Student: The target is a glucosyltransferase from Enterobacterales: MRVAFCLYKYFPFGGLQRDFMRIAQTVAARGHQVRVYTQSWEGECPDNFELIRVPVKSRTNHGRNAEYYAWVQHHLRDHPVDSGGWIQ

The starting nanobody, numbered sequentially, is: QVQLVESVGGLVQPGDSLRLSCAASGPNFDNYLFAWFRQVPGKEREFVSHIGTSGSTNYADSVEGRFTISRDSAKRTVYLQMNTLAPEDTAAYYCAALDSRLPLTPDPERQYSWGQGTLVTVSS

Backbone model:
Amino acid sequence: MRVAFCLYKYFPFGGLQRDFMRIAQTVAARGHQVRVYTQSWEGECPDNFELIRVPVKSRTNHGRNAEYYAWVQHHLRDHPVDSGGWIQ
Amino acid sequence: QVQLVESVGGLVQPGDSLRLSCAASGPNFDNYLFAWFRQVPGKEREFVSHIGTSGSTNYADSVEGRFTISRDSAKRTVYLQMNTLAPEDTAAYYCAALDSRLPLTPDPERQYSWGQGTLVTVSS
Repeated sequence: MRVAFCLYKYFPFGGLQRDFMRIAQTVAARGHQVRVYTQSWEGECPDNFELIRVPVKSRTNHGRNAEYYAWVQHHLRDHPVDSGGWIQ
Repeated sequence: QVQLVESVGGLVQPGDSLRLSCAASGPNFDNYLFAWFRQVPGKEREFVSHIGTSGSTNYADSVEGRFTISRDSAKRTVYLQMNTLAPEDTAAYYCAALDSRLPLTPDPERQYSWGQGTLVTVSS
């Protein structure tokens, strides 16, 4: 199966980020394909993740998150997955 | 293997400022990601702030706007400037580090290097 994860930012110390990594790597270990939509990524990204860096321009957190959501919805319409979830 | 030593914390009044430092010994300081965590007795250790290799930062909502993380490559030191301290900030503060080149496991927390911790007390 192809599984998409939506996470605004990844860095290896945040609580949501640690939960995401545990879940995503478990999904990958079960033989599923992992796609991650994020604005930024700190640290090594696992080689078997499809990392999609979402372009955002707003100077506010709210504005960047709104741009992120809209961009991801558009991309998923053209590149559908079997399952997905918002971590943020 | 990086070794981390936090500065002495302190007892302060509400509204005061305090700066913590974390000395990182070992090679390749510039390759490490750093963070501060804190723990109140009886509660889980919680994320406070992070600084990346390029200087990018993230903060917990409870400290954003009051706390500032920074790093100094020449001194091989990470700082946490804590302004407008409140009794809720009373905790043991821990410095953490992770080599940015290290492949991540499902439990990255097990891959961190940790300092010994330092107590910050804000009187009520």

Every structure and outcome here is computed, with no experiment behind it.

Is Leu104Ile/Tyr112Gly tolerated? In CDR3, Leu104 contacts target Tyr10, Pro12, Met21 and Gln25, while Tyr112 lies against target Pro12 and Phe13 and hydrogen-bonds to the Pro12 backbone.

Tutor: No, predicted affinity falls sharply, and no reliable pose emerges. Glycine offers neither ring nor hydroxyl, a plausible cause, though Ile104 may contribute.

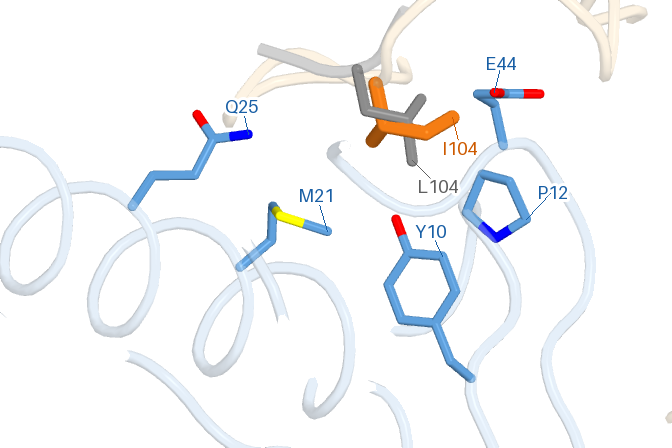
Leu104Ile near target Tyr10, Pro12, Met21 and Gln25, with the old side chain gray, the new one orange and the target blue. Here and below, any dashes link polar atoms that lie close in one sampled model; the text follows the consensus of the predictions, so the two can differ.

Student: Leu98 rests on target Pro12 and Phe13, while Asp107 and Glu109 form salt bridges with target Arg22 and Arg18. True or false: Leu98Val/Asp107Leu/Glu109Val outperforms the incumbent, our best design so far.

Tutor: False, it is predicted to do far worse, with no dependable placement. Shortening a hydrophobic contact and removing both charges could each hurt.

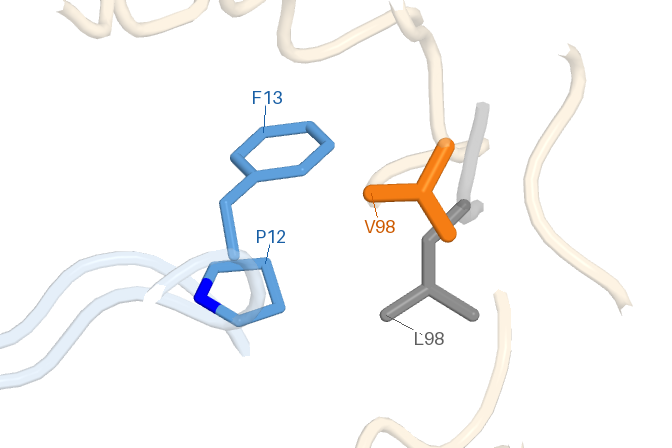
Leu98Val beside target Pro12 and Phe13.

Student: How does Ser54Lys/Pro106Ala change affinity? Ser54 in CDR2 grazes target Glu42, and Pro106 sits against target Arg22 and Gln25.

Tutor: Predicted affinity holds steady, so the incumbent stays. Lys54 finds no lasting partner and Ala106 keeps only Gln25, suggesting that the proline's Arg22 contact matters little.

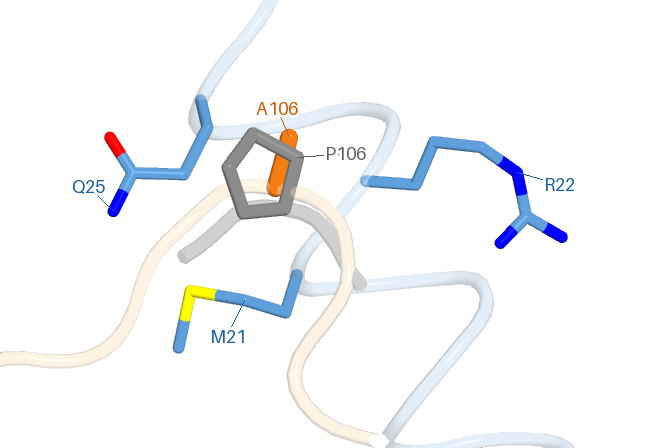
Pro106Ala beside target Met21, Arg22 and Gln25.

Student: Does Thr53Ser/Ser100Asn/Thr105Val strengthen or weaken binding? Ser100 shares a backbone hydrogen bond with target Glu44. Thr53 brushes target Glu42, and Thr105 brushes Met21 and Gln25.

Tutor: It is predicted to weaken it. The pose is uncertain, so contacts cannot explain why.

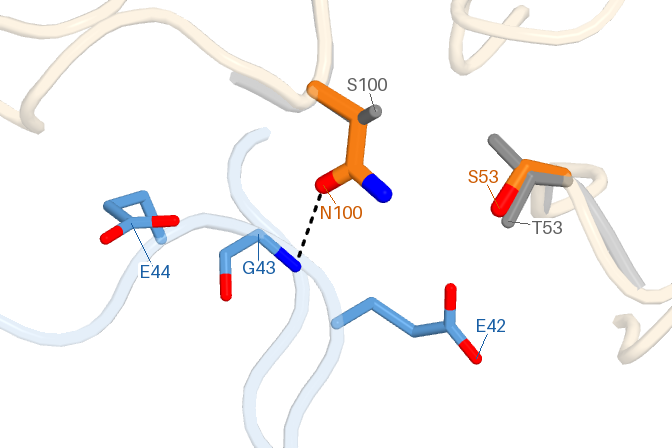
Ser100Asn and Thr53Ser near target Glu42, Gly43 and Glu44.

Student: Gly52 and Ser54 hardly reach target Glu42. Is Gly52Arg/Ser54Leu stronger or weaker?

Tutor: Much weaker in the prediction, with no settled pose. Arginine might seem to suit a glutamate, but there may be no room for these larger side chains.

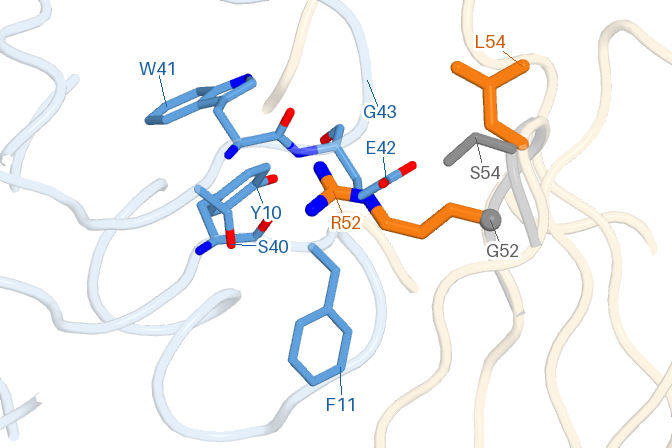
Gly52Arg and Ser54Leu, overlaid on the earlier design's pose, near target Phe11, Trp41 and Glu42.

Student: How does Pro108Tyr/Glu109Tyr/Tyr112Phe compare with the incumbent? Pro108 touches target Met21, Glu109 pairs with Arg18, and Tyr112 meets Pro12 and Phe13.

Tutor: It is expected to bind worse, and its placement is unclear. The substitutions remove a salt-bridging charge and the hydroxyl that probably bonds to Pro12, but their effects cannot be separated.

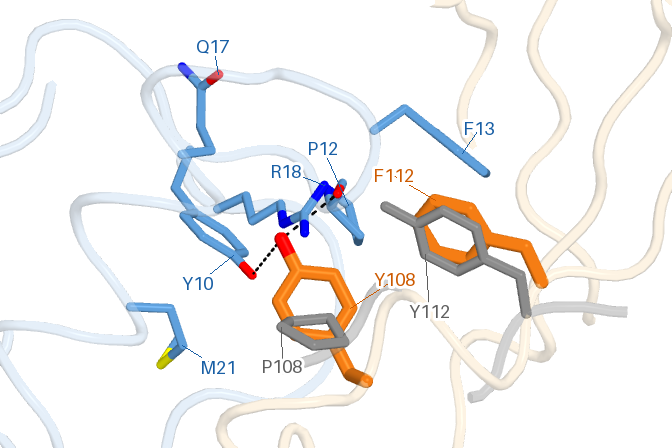
Pro108Tyr and Tyr112Phe near target Pro12, Phe13, Arg18 and Met21.

Student: Is Phe34Trp/Glu109Asp tolerated? Phe34 in CDR1 only skims target Phe13, and Glu109 has its bridge to Arg18.

Tutor: No, predicted affinity drops steeply, leaving no trustworthy pose. Aspartate keeps the charge but has less reach, and tryptophan might disturb the nanobody's own core.

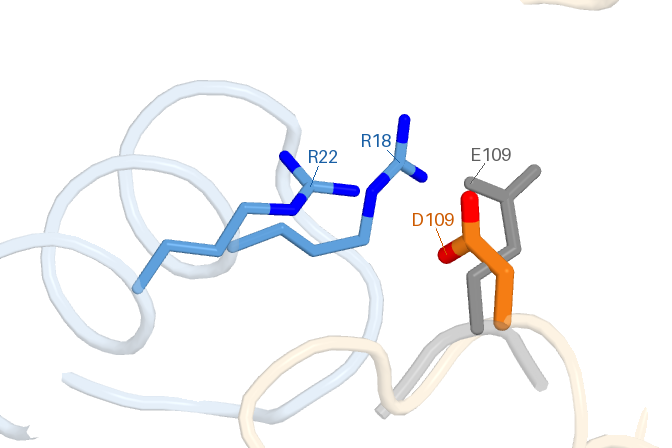
Glu109Asp beside target Arg18 and Arg22.

Student: True or false: Arg101Asn/Leu104Phe/Tyr112Gly beats the incumbent. Arg101 grazes target Glu44, Leu104 contacts Tyr10, Pro12, Met21 and Gln25, and Tyr112 covers Pro12 and Phe13.

Tutor: False, it is predicted to fall far behind, without a credible pose. Both mutants carrying Gly112 fare badly, which suggests the tyrosine matters, although neither isolates it.

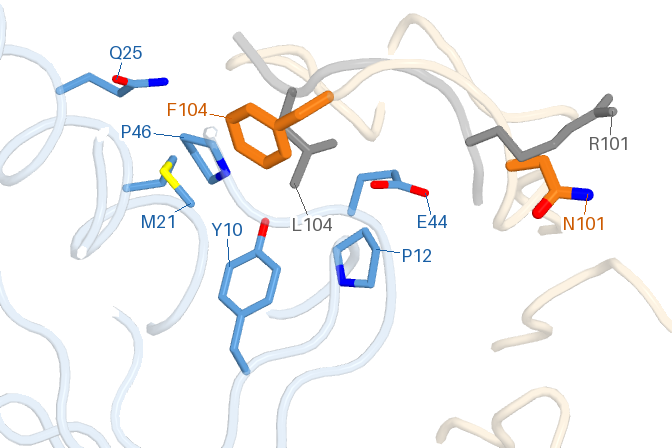
Leu104Phe and Arg101Asn near target Tyr10, Pro12, Met21 and Glu44.

Student: Describe the effect of Ser56Asn/Leu104Pro/Asp107Leu. Ser56 hydrogen-bonds to target Glu42, Leu104 has the contacts just mentioned, and Asp107 pairs with target Arg22.

Tutor: Predicted affinity rises, making this the incumbent. Asn56 keeps the Glu42 bond, Pro104 shifts to target Glu44, Cys45 and Pro46, and Leu107 scarcely reaches Arg22. Both salt bridges disappear, as do Ser100's backbone bond and Pro108's contact with Met21. Proline may reshape CDR3 favorably, but no single substitution can take the credit.

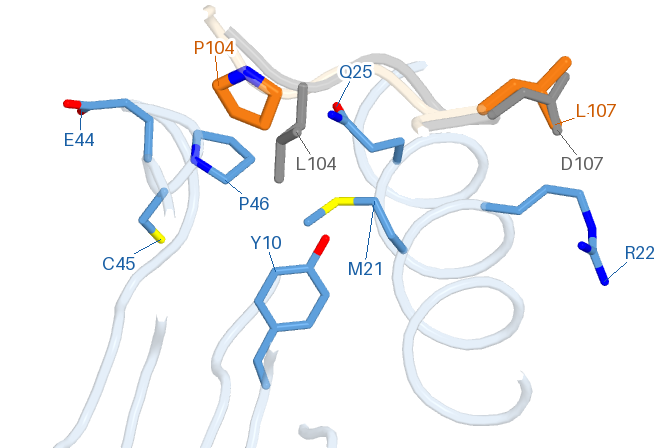
Leu104Pro and Asp107Leu near target Arg22, Glu44, Cys45 and Pro46.

Student: Pro108 now only brushes target Tyr10, Pro12 and Arg18. Does Pro108Trp strengthen or weaken binding?

Tutor: It is predicted to weaken it greatly. Trp108 settles against Pro12 and Arg18, and Glu109 gains a salt bridge to target Arg22, but Pro104 leaves Cys45. Perhaps the large ring displaces the loop in this setting.

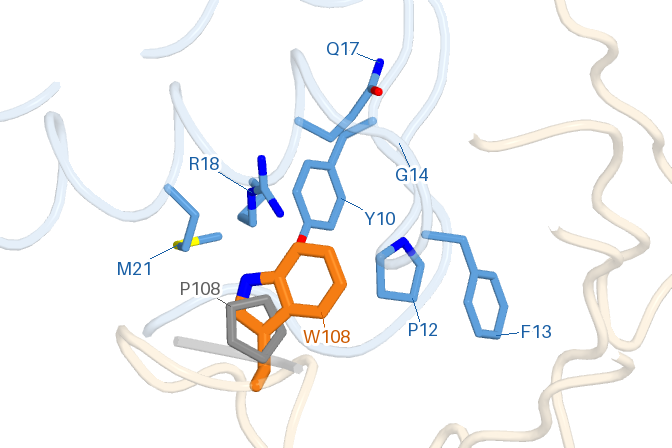
Pro108Trp near target Tyr10, Pro12 and Arg18.

Student: Leu33 and Leu98 both press on target Pro12 and Phe13. Stronger or weaker with Leu33Ile/Leu98Pro?

Tutor: Far weaker by prediction, with no reliable pose. Branching near the backbone at 33 could spoil the fit, while proline at 98 shortens the side chain and constrains the base of CDR3.

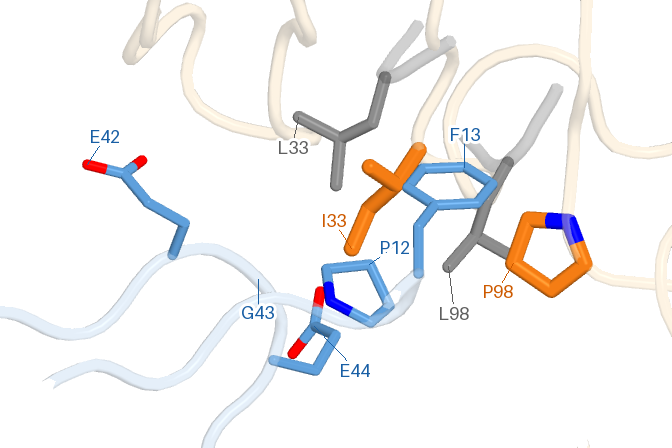
Leu33Ile and Leu98Pro near target Pro12 and Phe13.

Student: And with Leu98Phe alone, at that same contact with Pro12 and Phe13, how does the binder compare?

Tutor: It is predicted to bind better and becomes the incumbent. Phe98 keeps both partners, its flat ring probably fitting theirs more fully. Ser100 regains its backbone bond to target Glu44 and Pro108 returns to Met21, while Pro104 leaves Glu44 and Cys45.

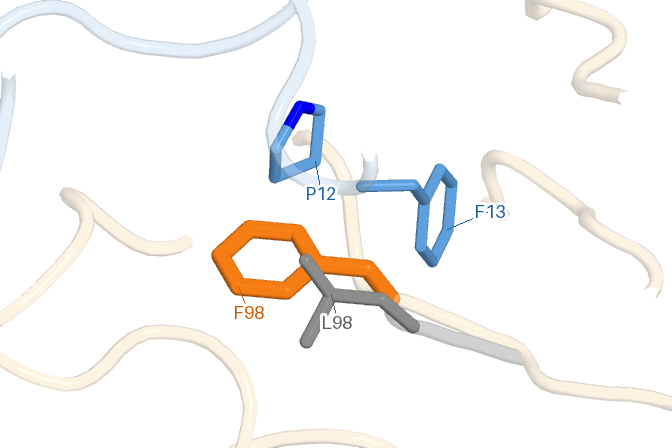
Leu98Phe beside target Pro12 and Phe13.

Student: Is Leu102Val/Pro108Trp tolerated? Leu102 is in marginal contact with target Glu44, and Pro108 rests on Met21.

Tutor: Yes, predicted affinity even improves, so both substitutions carry forward. Val102 stays marginal, while Trp108 spreads over the target's helical Arg18, Met21, Arg22 and Gln25. His50 gains a hydrogen bond to target Glu42, Thr105 gains a backbone one to Gln25, and Pro103 meets Glu44. Pro106 loses Gln25 and Glu109 loses Arg18. Since tryptophan hurt earlier, Phe98, Val102 or both may let it sit differently.

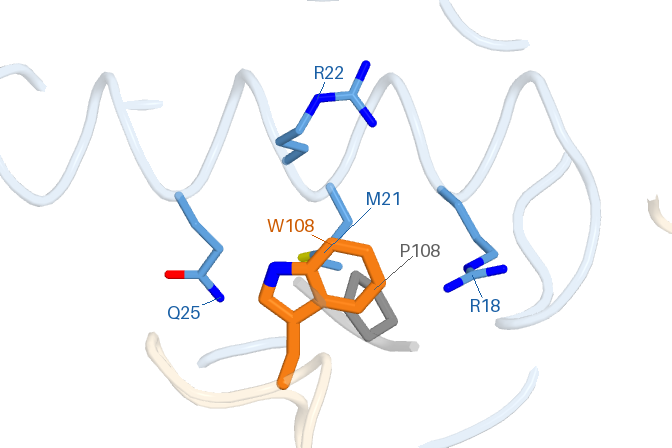
Pro108Trp, with the old binder overlaid on the new pose, beside target Arg18, Met21, Arg22 and Gln25.

Student: True or false: Phe98Met, replacing the ring against target Pro12 and Phe13, outperforms the incumbent.

Tutor: False, it is predicted to underperform. Met98 reaches both residues, but Trp108 loses target Gln25. A flexible chain may support the loop less well than a rigid ring.

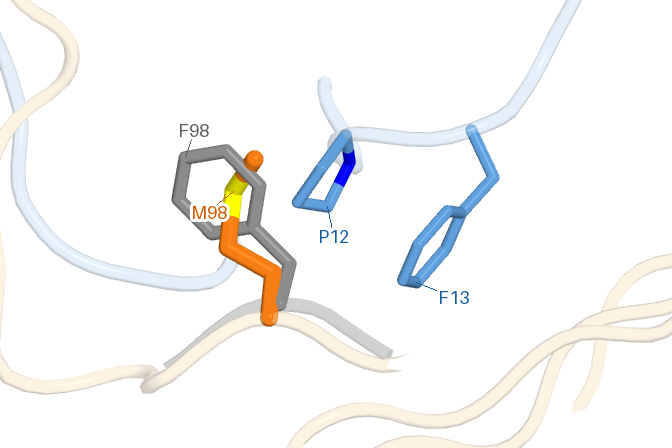
Phe98Met beside target Pro12 and Phe13.

Student: What does Phe34Ile do to affinity? Phe34 still only skims target Phe13.

Tutor: Predicted affinity is about level, and the incumbent stays. Ile34 is equally peripheral, so this position seems to contribute little directly.

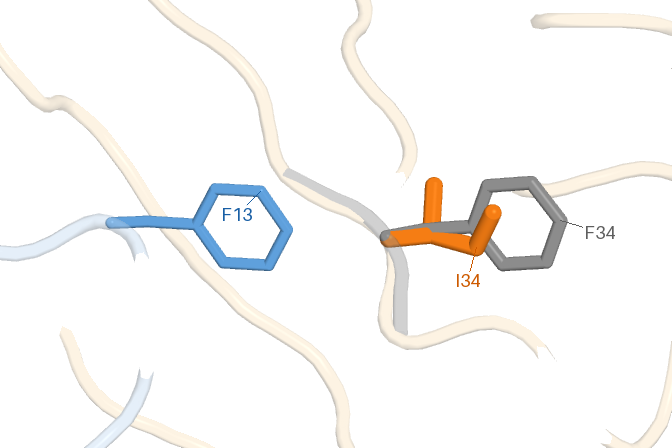
Phe34Ile near target Phe13.

Student: Does Leu33Arg/His50Tyr strengthen or weaken binding? Leu33 contacts target Pro12 and Phe13, while His50 lies against Phe11 and Phe13 and bonds to Glu42.

Tutor: It is predicted to weaken it severely. Tyr50 keeps those contacts and adds packing with Pro12 and Glu42, but Arg33 loses Phe13, and Tyr112 stops packing against Pro12. A charge probably suits this hydrophobic patch poorly, though crowding by Tyr50 could also contribute.

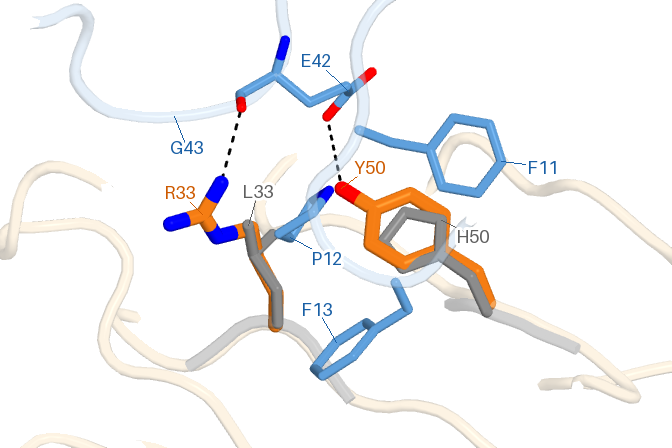
His50Tyr and Leu33Arg near target Phe11, Pro12, Phe13 and Glu42.

Student: Stronger or weaker with Leu33Met/Asn58Asp/Ser100Ala? Leu33 sits on target Pro12 and Phe13, Asn58 touches Phe11 and hydrogen-bonds to Lys9, and Ser100 has its backbone bond to Glu44.

Tutor: Neither, predicted binding is about equal, and the incumbent remains. Met33 keeps both partners and adds target Glu42 and Gly43, while Asp58 holds Phe11 and forms a salt bridge with Lys9. Ala100 preserves the backbone bond, which needs no hydroxyl. The extra contacts bring no net gain.

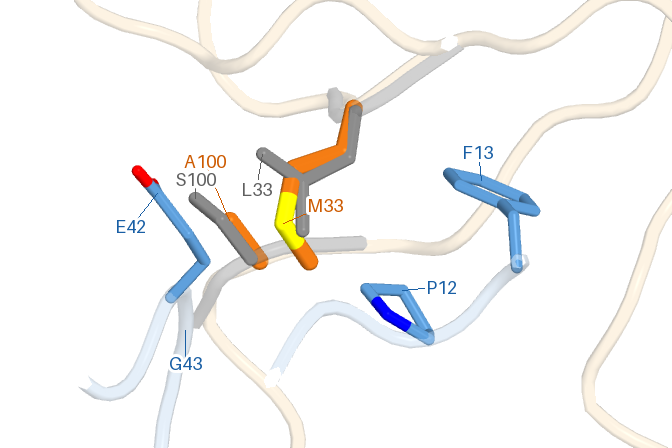
Leu33Met and Ser100Ala near target Pro12, Phe13, Glu42 and Gly43.

Student: Which design is best overall?

Tutor: The one carrying Ser56Asn/Leu98Phe/Leu102Val/Leu104Pro/Asp107Leu/Pro108Trp, predicted to bind far better than the start, with a confidently modelled interface: QVQLVESVGGLVQPGDSLRLSCAASGPNFDNYLFAWFRQVPGKEREFVSHIGTSGNTNYADSVEGRFTISRDSAKRTVYLQMNTLAPEDTAAYYCAAFDSRVPPTPLWERQYSWGQGTLVTVSS

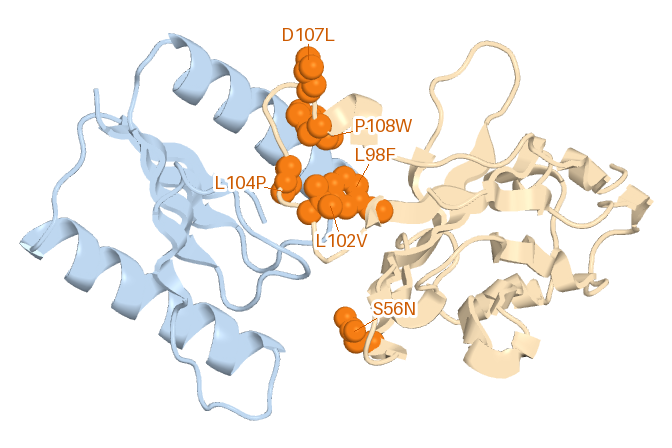
The whole final complex, target pale blue and binder pale orange, with side chains that differ from the start as orange spheres.

Student: What does this target want from a binder?

Tutor: The predictions favor a hydrophobic, largely aromatic cradle for the target's Phe11, Pro12 and Phe13 loop, built from binder Leu33, Ala35, Phe37, Phe47, His50, Ala96, Phe98 and Tyr112. At 98, phenylalanine beats both leucine and methionine. Position 33 appears to accept leucine or methionine, and 112 seems to need tyrosine's ring and hydroxyl.

Around that core, they favor hydrogen bonds from binder His50 and Asn56 to target Glu42, from Asn58 to Lys9, and from the CDR3 backbone to Glu44 and Gln25. Binder Pro104 sits against target Met21 and Pro46, and Trp108 covers the helix, but that tryptophan is favored only alongside Phe98 and Val102.

They argue against shrinking 98 or 112, putting charge at 33, or adding bulk at 52, though those warnings come from combined substitutions. They also discourage chasing salt bridges for their own sake, since the best design does without both original ones.